# Shaping a nanobody against a bacterial NIL domain

The site on this bacterial NIL domain-containing protein spans helix, strand and loop, and mixes oily side chains with polar and charged ones. A binder must cover the oily parts closely while compensating the polar groups for the water they lose.

Target sequence: MSATIRKLTMSFPQKLIREPILHNISMKFGVVFNISRANVNDEMGYLELSLEGTDEALDQAIKYLSERGVTITES

Starting nanobody (VHH, 118 residues): EVQLVESGGGLVQPGGSLRLSCTASGMSDGFYYMGWYRQAPGNQRELAATISSEDDTEYADSVKGRFTISRDKNTVYLQMNSLKPEDTAVYYCHLLLLPSSGDLTQYWGQGTQVTVSS

Co-folded model of the target and the binder:
Amino acid sequence: MSATIRKLTMSFPQKLIREPILHNISMKFGVVFNISRANVNDEMGYLELSLEGTDEALDQAIKYLSERGVTITES
Amino acid sequence: EVQLVESGGGLVQPGGSLRLSCTASGMSDGFYYMGWYRQAPGNQRELAATISSEDDTEYADSVKGRFTISRDKNTVYLQMNSLKPEDTAVYYCHLLLLPSSGDLTQYWGQGTQVTVSS
């Protein structure tokens, strides 16, 4: 098992909060997300989370999120 | 304080069925996802099925057509049919609370063992 953990900060339009984007990365790429801090207001959402998975799966998950309009910063 | 109470696991032969349930108590109002992750020995925890407070469902490809997730108020059920040895895992109830404003939170159940063996 060659899983790694990447810590990310994500910001996104509030409308994406109800889309299952986090569940989709788990389902499509086999990554596990763990939220450490998160806040939503009327305009946007903010998440601090970790993703655990293989490097290849994490690369795919990050690309997927970016393509859906999520702004990602690695910690 | 939110609490998740799981039940329904056990030992079953291949081809059998089990029904898991998870009740969330102490939840605030708002949009949520509830569902089931599973973890087999030596593997990473994986999402099996999830359902939203508006009844939108998603399933892992490995369980599509065999598992059905449903909910009644704050209780979700996972009907598992045509069980295979590969379904053997600890199944964890998962809750993701998504308020329109404020903090997002997630919660995990303590897990229930499902064993599919002849």
């Amino acid at each position: 098992m060659s899983a790694t953990i990447r810590k990310l900060t994500m910001s996104f339009p509030q409308k994406l909060i109800r889309e299952p984007i986090l569940h989709n990365i788990s389902m499509k790429f086999g990554v596990v997300f763990n939220i450490s801090r998160a806040n939503v207001n009327d305009e946007m959402g903010y998440l601090e989370l970790s993703l655990e998975g293989t490097d290849e799966a994490l690369d795919q998950a990050i690309k997927y999120l970016s393509e859906r309009g999520v702004t990602i910063t690695e910690s | 304080e939110v609490q998740l109470v799981e039940s329904g696991g056990g030992l079953v032969q291949p081809g059998g069925s089990l029904r898991l349930s998870c009740t969330a108590s102490g939840m605030s109002d708002g949009f949520y996802y509830m569902g089931w992750y599973r973890q087999a020995p030596g593997n990473q925890r994986e999402l099996a099925a999830t359902i939203s407070s508006e009844d939108d469902t998603e399933y892992a490809d490995s369980v599509k057509g065999r598992f059905t997730i449903s909910r009644d108020k704050n209780t979700v059920y996972l009907q598992m049919n045509s069980l295979k040895p590969e379904d053997t895992a600890v199944y964890y109830c998962h809750l993701l609370l998504l308020p329109s404003s404020g903090d997002l939170t997630q919660y995990w159940g303590q897990g229930t063992q499902v064993t599919v063996s002849s």

All structures and binding effects described here come from computation, not experiment. Residues are numbered sequentially along each chain, without an antibody numbering scheme. Each candidate is made from, and compared with, the best design so far, called the working design. The starting nanobody cannot be placed on the target with confidence.

## 1. Y33R and G102P

What follows from putting arginine in the binder's CDR1 loop and proline in its CDR3 loop?

Prediction: The pair impairs binding, by the model. Neither version has a reliable pose, so contacts cannot explain the result or separate the two mutations. Both are dropped.

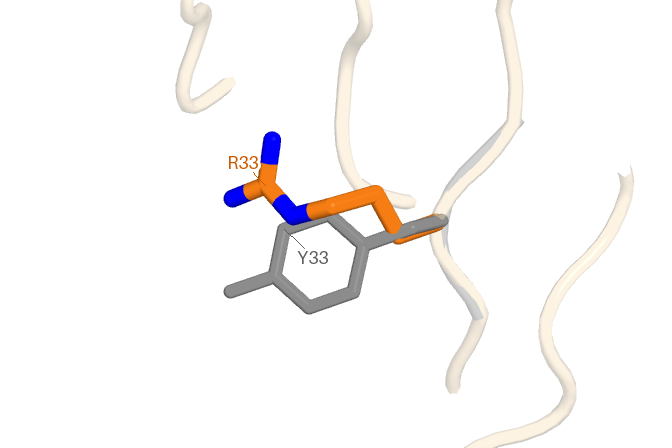
Y33R, with the old binder laid onto the new pose and no target residue close enough to draw; close-ups show the old side chain in gray, the new in orange and target residues in blue. These views use one predicted model apiece and draw its polar contacts as dashes; only those that persist from model to model count as bonds in the text.

## 2. L96F

How does an aromatic ring compare with leucine at binder position 96, in CDR3?

Prediction: This candidate is less likely to bind, by the model. Phenylalanine is larger and flatter, but with both poses uncertain, no particular clash can be blamed. Leu96 stays.

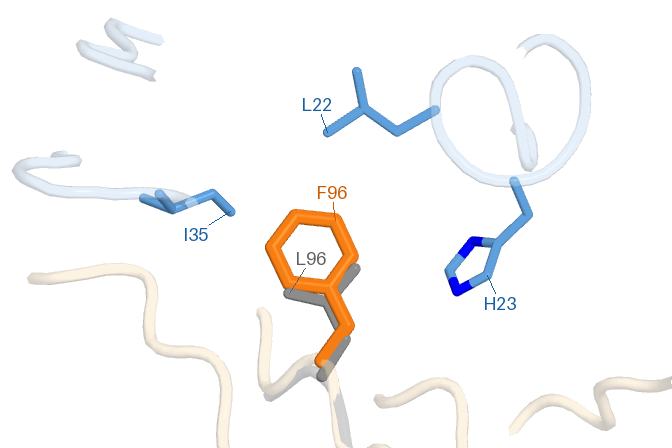
L96F beside target Leu22, His23 and Ile35.

## 3. G102D

What does aspartate do in place of the binder's CDR3 glycine?

Prediction: G102D is predicted to improve binding. The nanobody now takes a defined pose, although Asp102 itself makes no lasting contact with the target. Replacing a flexible glycine may narrow the loop's range of shapes, but the earlier proline pairing shows no such benefit, so the cause is uncertain. G102D enters the working design.

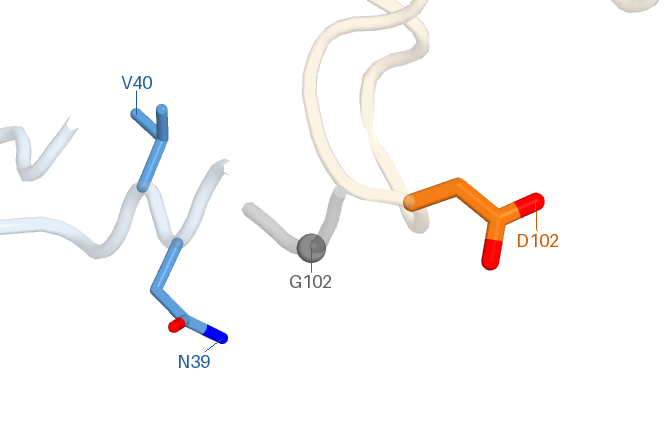
G102D near target Asn39 and Val40.

## 4. Q106K

What happens when Gln106, in the binder's CDR3, becomes lysine?

Prediction: The model makes binding far less likely. Gln106 hydrogen-bonds to the backbone of target Phe33 and Ile35 and lies against Phe33; with lysine, the pose becomes unreliable. A positive charge may be hard to accommodate against this strand. Gln106 stays.

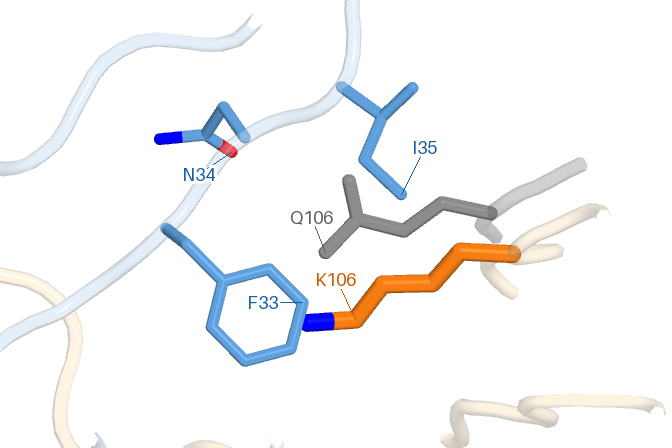
Q106K with target Phe33, Asn34 and Ile35.

## 5. E58M

How does methionine compare with glutamate at binder position 58, in CDR2?

Prediction: Methionine is predicted to improve binding. Glu58 only grazes target Met27, whereas Met58 rests against target Pro20, His23, Asn24 and Met27. A flexible, uncharged chain can plausibly follow this helix face without the cost of pulling a carboxylate out of water. E58M is carried forward.

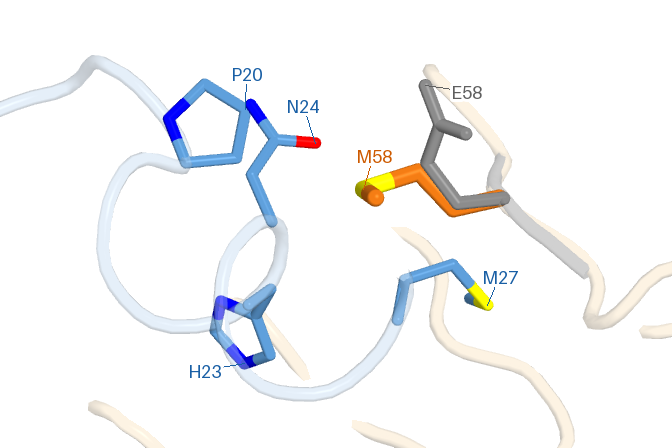
E58M with target Pro20, His23, Asn24 and Met27.

## 6. Q106L

What is the effect of leucine at binder position 106?

Prediction: Modelled binding is about unchanged. Glutamine's backbone hydrogen bonds disappear, but Leu106 packs against target Phe33, Asn34 and Ile35, and binder His94 gains contact with target His23. Packing seems to offset the lost bonds, which suggests that lysine's problem is its charge or shape. The working design keeps Gln106.

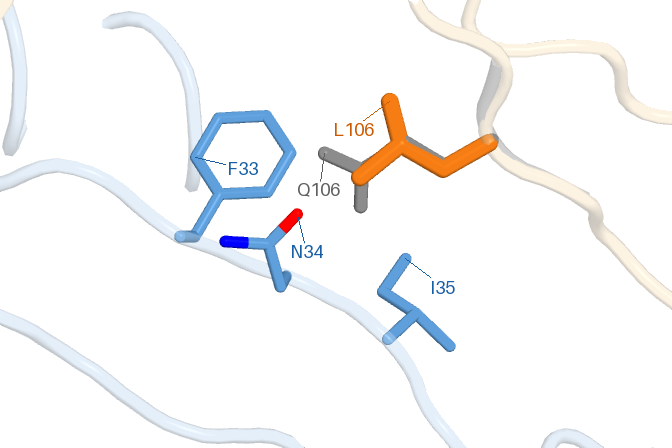
Q106L with target Phe33, Asn34 and Ile35.

## 7. M58F

What comes of exchanging the binder's Met58 for phenylalanine?

Prediction: The exchange is predicted to impair binding severely. Met58 fits against target Pro20, His23, Asn24 and Met27, but the Phe58 candidate has no dependable pose. Both residues are hydrophobic, so shape probably matters: a rigid ring cannot bend as methionine does. Met58 remains.

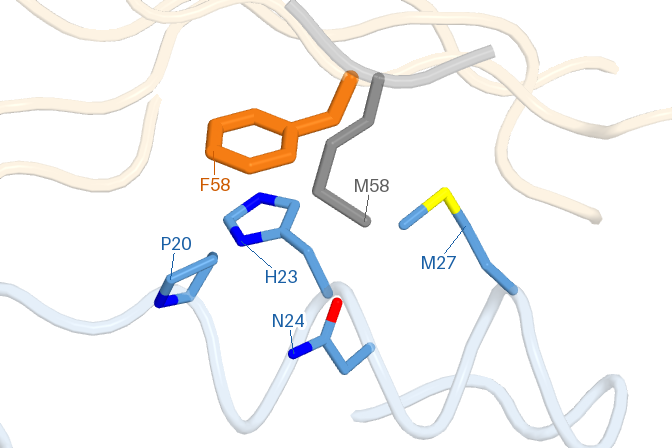
M58F with target Pro20, His23, Asn24 and Met27.

## 8. L97Y

How does the design respond to tyrosine at binder position 97, in CDR3?

Prediction: It is far more likely to bind, by the model. Neither Leu97 nor Tyr97 touches the target consistently. Elsewhere, binder Asp103 gains packing against target Asn39 and a hydrogen bond to the backbone of target Val40, while binder Tyr33 loses its bond to the backbone of target Arg18. The effect appears indirect, perhaps through the shape of CDR3. L97Y joins the working design.

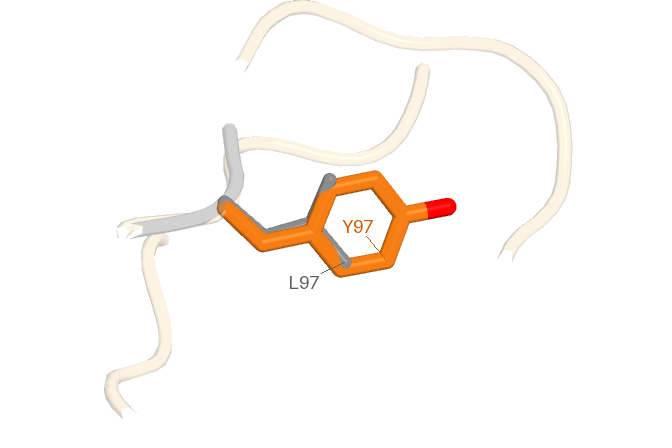
L97Y, with no target residue close enough to draw.

## 9. T105S

What happens when the binder's Thr105, in CDR3, loses a methyl group to become serine?

Prediction: The model sees essentially no change in binding. Neither residue keeps contact with the target, consistent with the methyl group contributing little. Thr105 is retained.

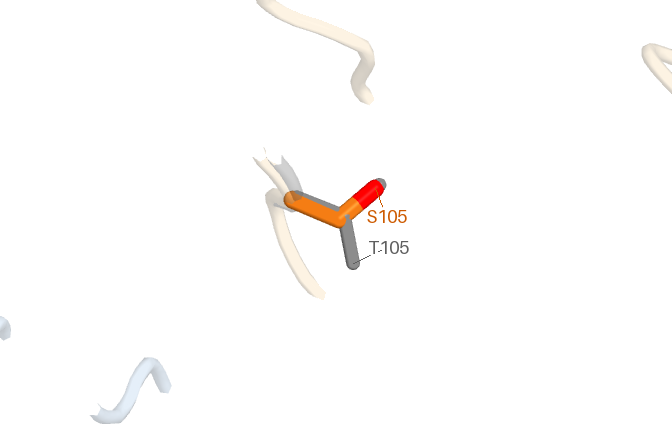
T105S, with no target residue within drawing range.

## 10. Y33H

How does histidine compare with tyrosine at binder position 33, in CDR1?

Prediction: Histidine is predicted to impair binding. Both rings pack against target Pro20 and His23, though binder Gln44, in the framework, loses a hydrogen bond to the backbone of target Gly30. The smaller, more polar ring may seat the nanobody less well, but the local contacts do not explain the loss. Tyr33 stays.

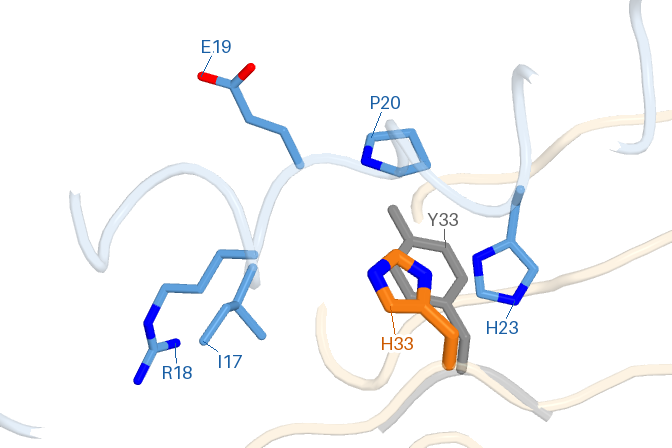
Y33H with target Ile17, Arg18, Glu19, Pro20 and His23.

## 11. M58S and L98R

What do serine in the binder's CDR2 and arginine in its CDR3 do together?

Prediction: They make binding much less likely, by the model. Ser58 only brushes target Met27, giving up methionine's packing on target Pro20, His23 and Asn24. Arg98 keeps leucine's contact with target Ile17 and also reaches target Val40, bringing a charge to oily neighbors. Either change could be costly, and neither is kept.

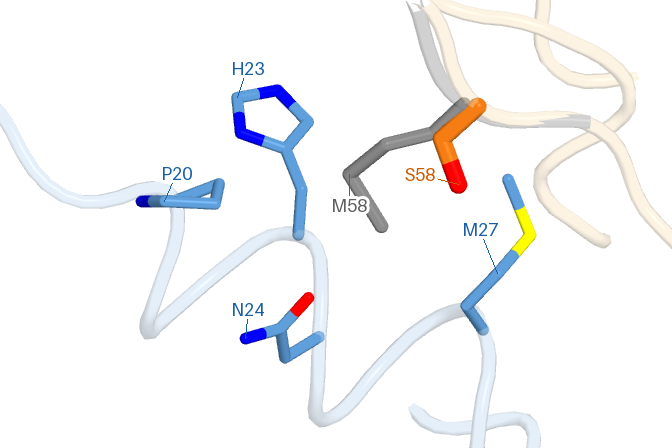
M58S with target Pro20, His23, Asn24 and Met27.

## 12. Y59L

What is the effect of replacing the binder's Tyr59, in CDR2, with leucine?

Prediction: The candidate is about as likely to bind as the working design, by the model. Both side chains merely skim target Met27, so the ring and its hydroxyl seem to add little. Tyr59 stays.

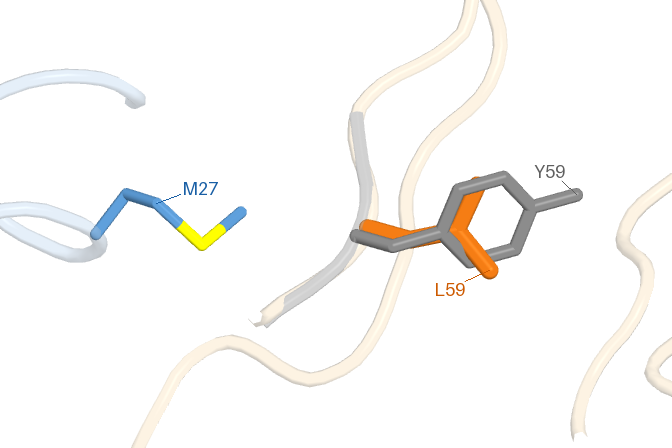
Y59L near target Met27.

## 13. S52T and P99A

What follows from threonine at binder position 52, in CDR2, together with alanine at 99, in CDR3?

Prediction: The pair is predicted to improve binding. Neither position contacts the target steadily, before or after. Binder Tyr33, however, gains hydrogen bonds to the backbone of target Ile17, Arg18 and Glu19. Meanwhile binder Glu54 loses its salt bridge with target Arg18, and binder Asp103 its packing on target Ala38 and Asn39. The loops may settle differently, though neither mutation can be credited alone. Both are carried forward.

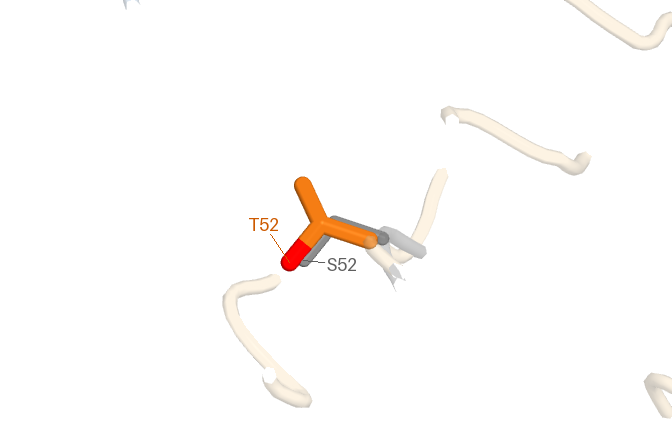
S52T, with no target residue near enough to draw.

## 14. L96K

What does lysine do at binder position 96, in CDR3?

Prediction: It greatly impairs modelled binding. Leu96 nestles against target His23 and Phe33, whereas the Lys96 candidate cannot be placed confidently. Burying a charge between these rings is probably expensive. Phenylalanine also fares worse here, although in an unsettled pose, so size may count too. Leu96 is kept.

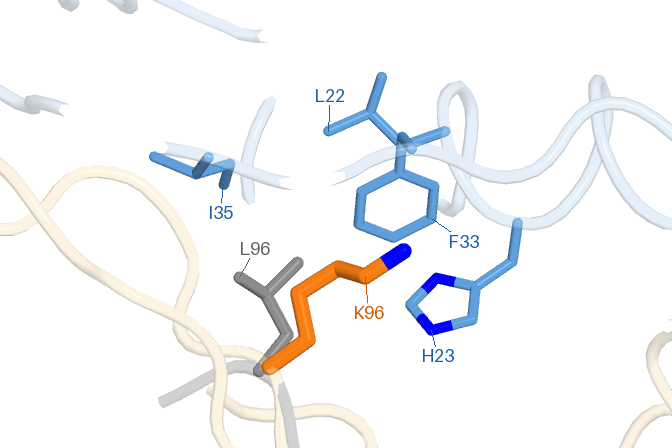
L96K, with the variant laid onto the earlier design's pose, beside target Leu22, His23, Phe33 and Ile35.

## 15. L98R

What does arginine at binder position 98 do on its own?

Prediction: Binding becomes far less likely, by the model. Leu98 packs on target Ile17, while Arg98 lies against target Val40 instead. Binder Leu104 also loses target Ile17, binder Tyr33 loses its hydrogen bond to that residue's backbone, and binder Asp102 loses one to target Gln14. The long, charged chain seems to unsettle the whole cluster, and may account for some of candidate 11's loss. Leu98 stays.

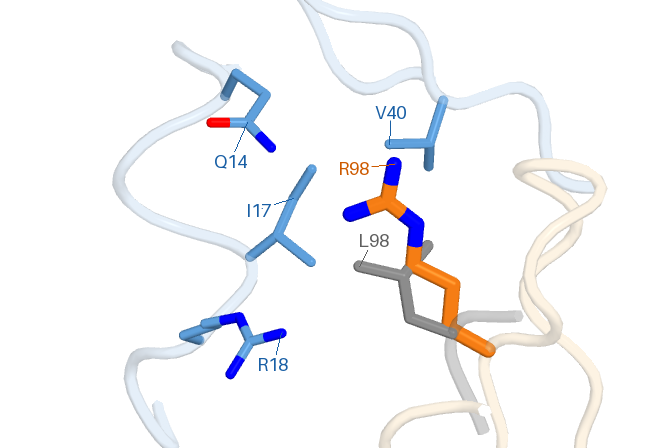
L98R with target Gln14, Ile17, Arg18 and Val40.

## 16. L104F

How does phenylalanine compare with leucine at binder position 104, in CDR3?

Prediction: L104F is predicted to impair binding sharply. Leu104 touches target Ile17, Val40 and Leu47; Phe104 keeps only the last and adds target Ile35. Binder Leu98 shifts from target Ile17 to Val40, and the hydrogen bonds from binder Tyr33 to target Ile17 and binder Asp102 to target Gln14 disappear. The ring appears too bulky to sit as leucine does, and is not adopted.

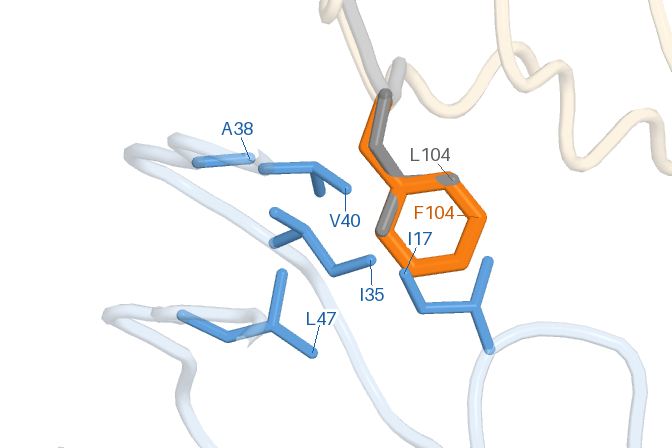
L104F with target Ile17, Ile35, Ala38, Val40 and Leu47.

## 17. H94Q

What happens when His94, at the base of the binder's CDR3, becomes glutamine?

Prediction: Computed binding stays roughly level. His94 packs on target Phe33, whereas Gln94 hydrogen-bonds to target His23, and binder Gln106 loses its packing on target Asn34. The exchanges seem to balance. His94 remains.

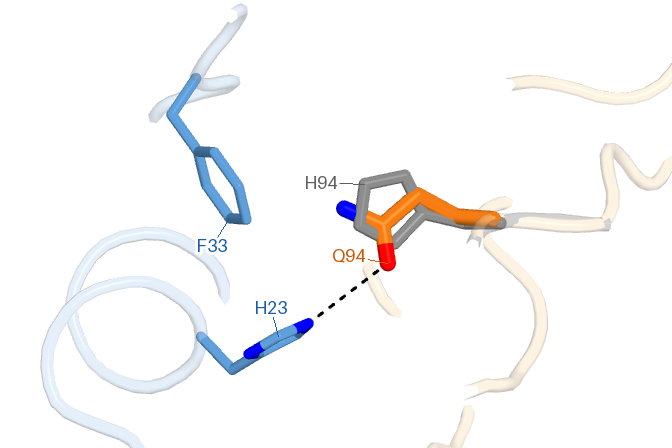
H94Q with target His23 and Phe33.

## 18. M58A and L98W

How does the binder fare with alanine at 58, in CDR2, and tryptophan at 98, in CDR3?

Prediction: A large drop in binding is predicted. Ala58 scarcely reaches target Met27 and loses methionine's contacts with target Pro20 and His23. Trp98 spreads from target Ile17 onto Gln14 and Val40, and binder Glu54 regains its salt bridge with target Arg18. However, binder Asp102 loses its bond to target Gln14, and binder Leu104 leaves target Ile17. A gap at 58, crowding at 98 or both could be responsible. Neither mutation is kept.

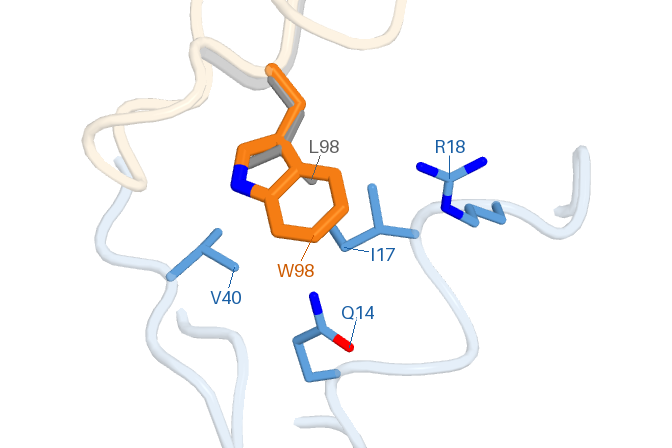
L98W with target Gln14, Ile17, Arg18 and Val40.

## 19. L98F and L104A

What results from phenylalanine at 98 and alanine at 104, both in the binder's CDR3?

Prediction: The candidate is less likely to bind, by the model. Phe98 adds target Val40 to its contact with Ile17, but Ala104 loses target Ile17 and only grazes Ala38, Val40 and Leu47. Binder Phe31 gains target Ile17, and binder Glu54 pairs with target Arg18. Binder Asp102 trades its bond to target Gln14 for a backbone-to-backbone bond with target Val40. These gains apparently cannot replace the fit of two leucines, though the mutations' shares are unknown. Both are dropped.

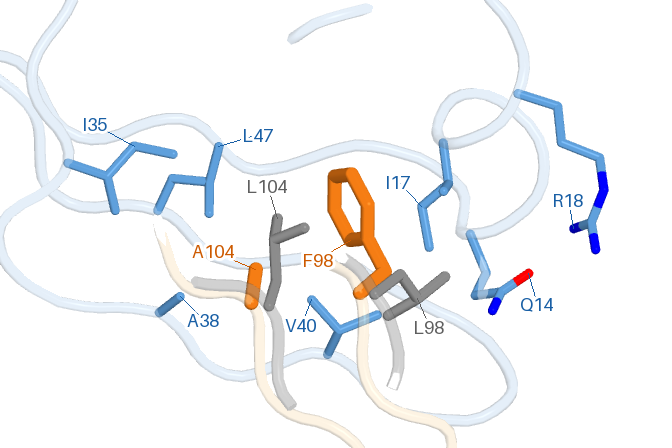
L98F and L104A with target Gln14, Ile17, Arg18, Ile35, Ala38, Val40 and Leu47.

## The resulting design

The best design is candidate 13, carrying S52T, E58M, L97Y, P99A and G102D. By the model, it is far more likely to bind than the starting nanobody, and its interface is predicted with confidence.

Final sequence: EVQLVESGGGLVQPGGSLRLSCTASGMSDGFYYMGWYRQAPGNQRELAATITSEDDTMYADSVKGRFTISRDKNTVYLQMNSLKPEDTAVYYCHLLYLASSDDLTQYWGQGTQVTVSS

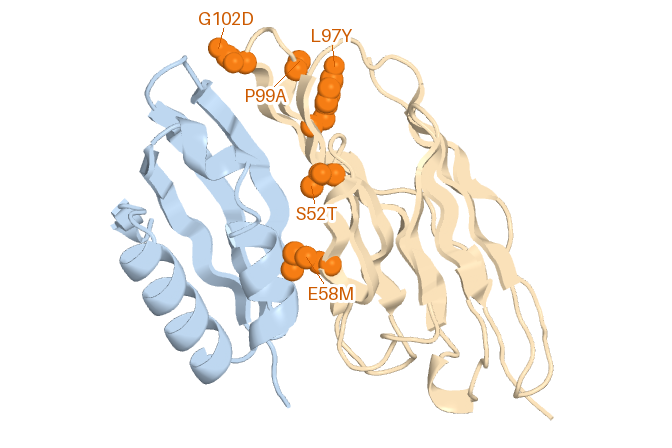
The whole final complex, with the target in pale blue, the binder in pale orange and the side chains that differ from the start as orange spheres.

## What this target wants from a binder

The predictions favor medium-sized hydrophobic side chains at the heart of the interface. Binder Leu98 and Leu104 share target Ile17, with Leu104 also covering target Val40 and Leu47. Binder Leu96 meets target His23 and Phe33, and flexible binder Met58 follows target Pro20, His23 and Met27.

Around these, the favored design has binder Tyr33 bonding to the backbone of target residues 17 to 19, and binder Asp102 to target Gln14. Along the strand at target Phe33, binder position 106 accepts glutamine or leucine, and 94 histidine or glutamine. The framework contributes too, though its residues are not varied: binder Tyr37 and Leu47 lie on the helix around target Ser26, while binder Gln44 and Trp108 meet target Val32.

The predictions argue against positive charge at binder positions 96, 98 and 106, phenylalanine at 58, 96 and 104, and histidine at 33. Shrinking 58 or 104, or putting a ring at 98, also fares poorly, though only in paired mutations. Finally, they favor attention to loop residues outside the contact surface, since the large predicted gain from binder Tyr97 comes without any steady contact of its own.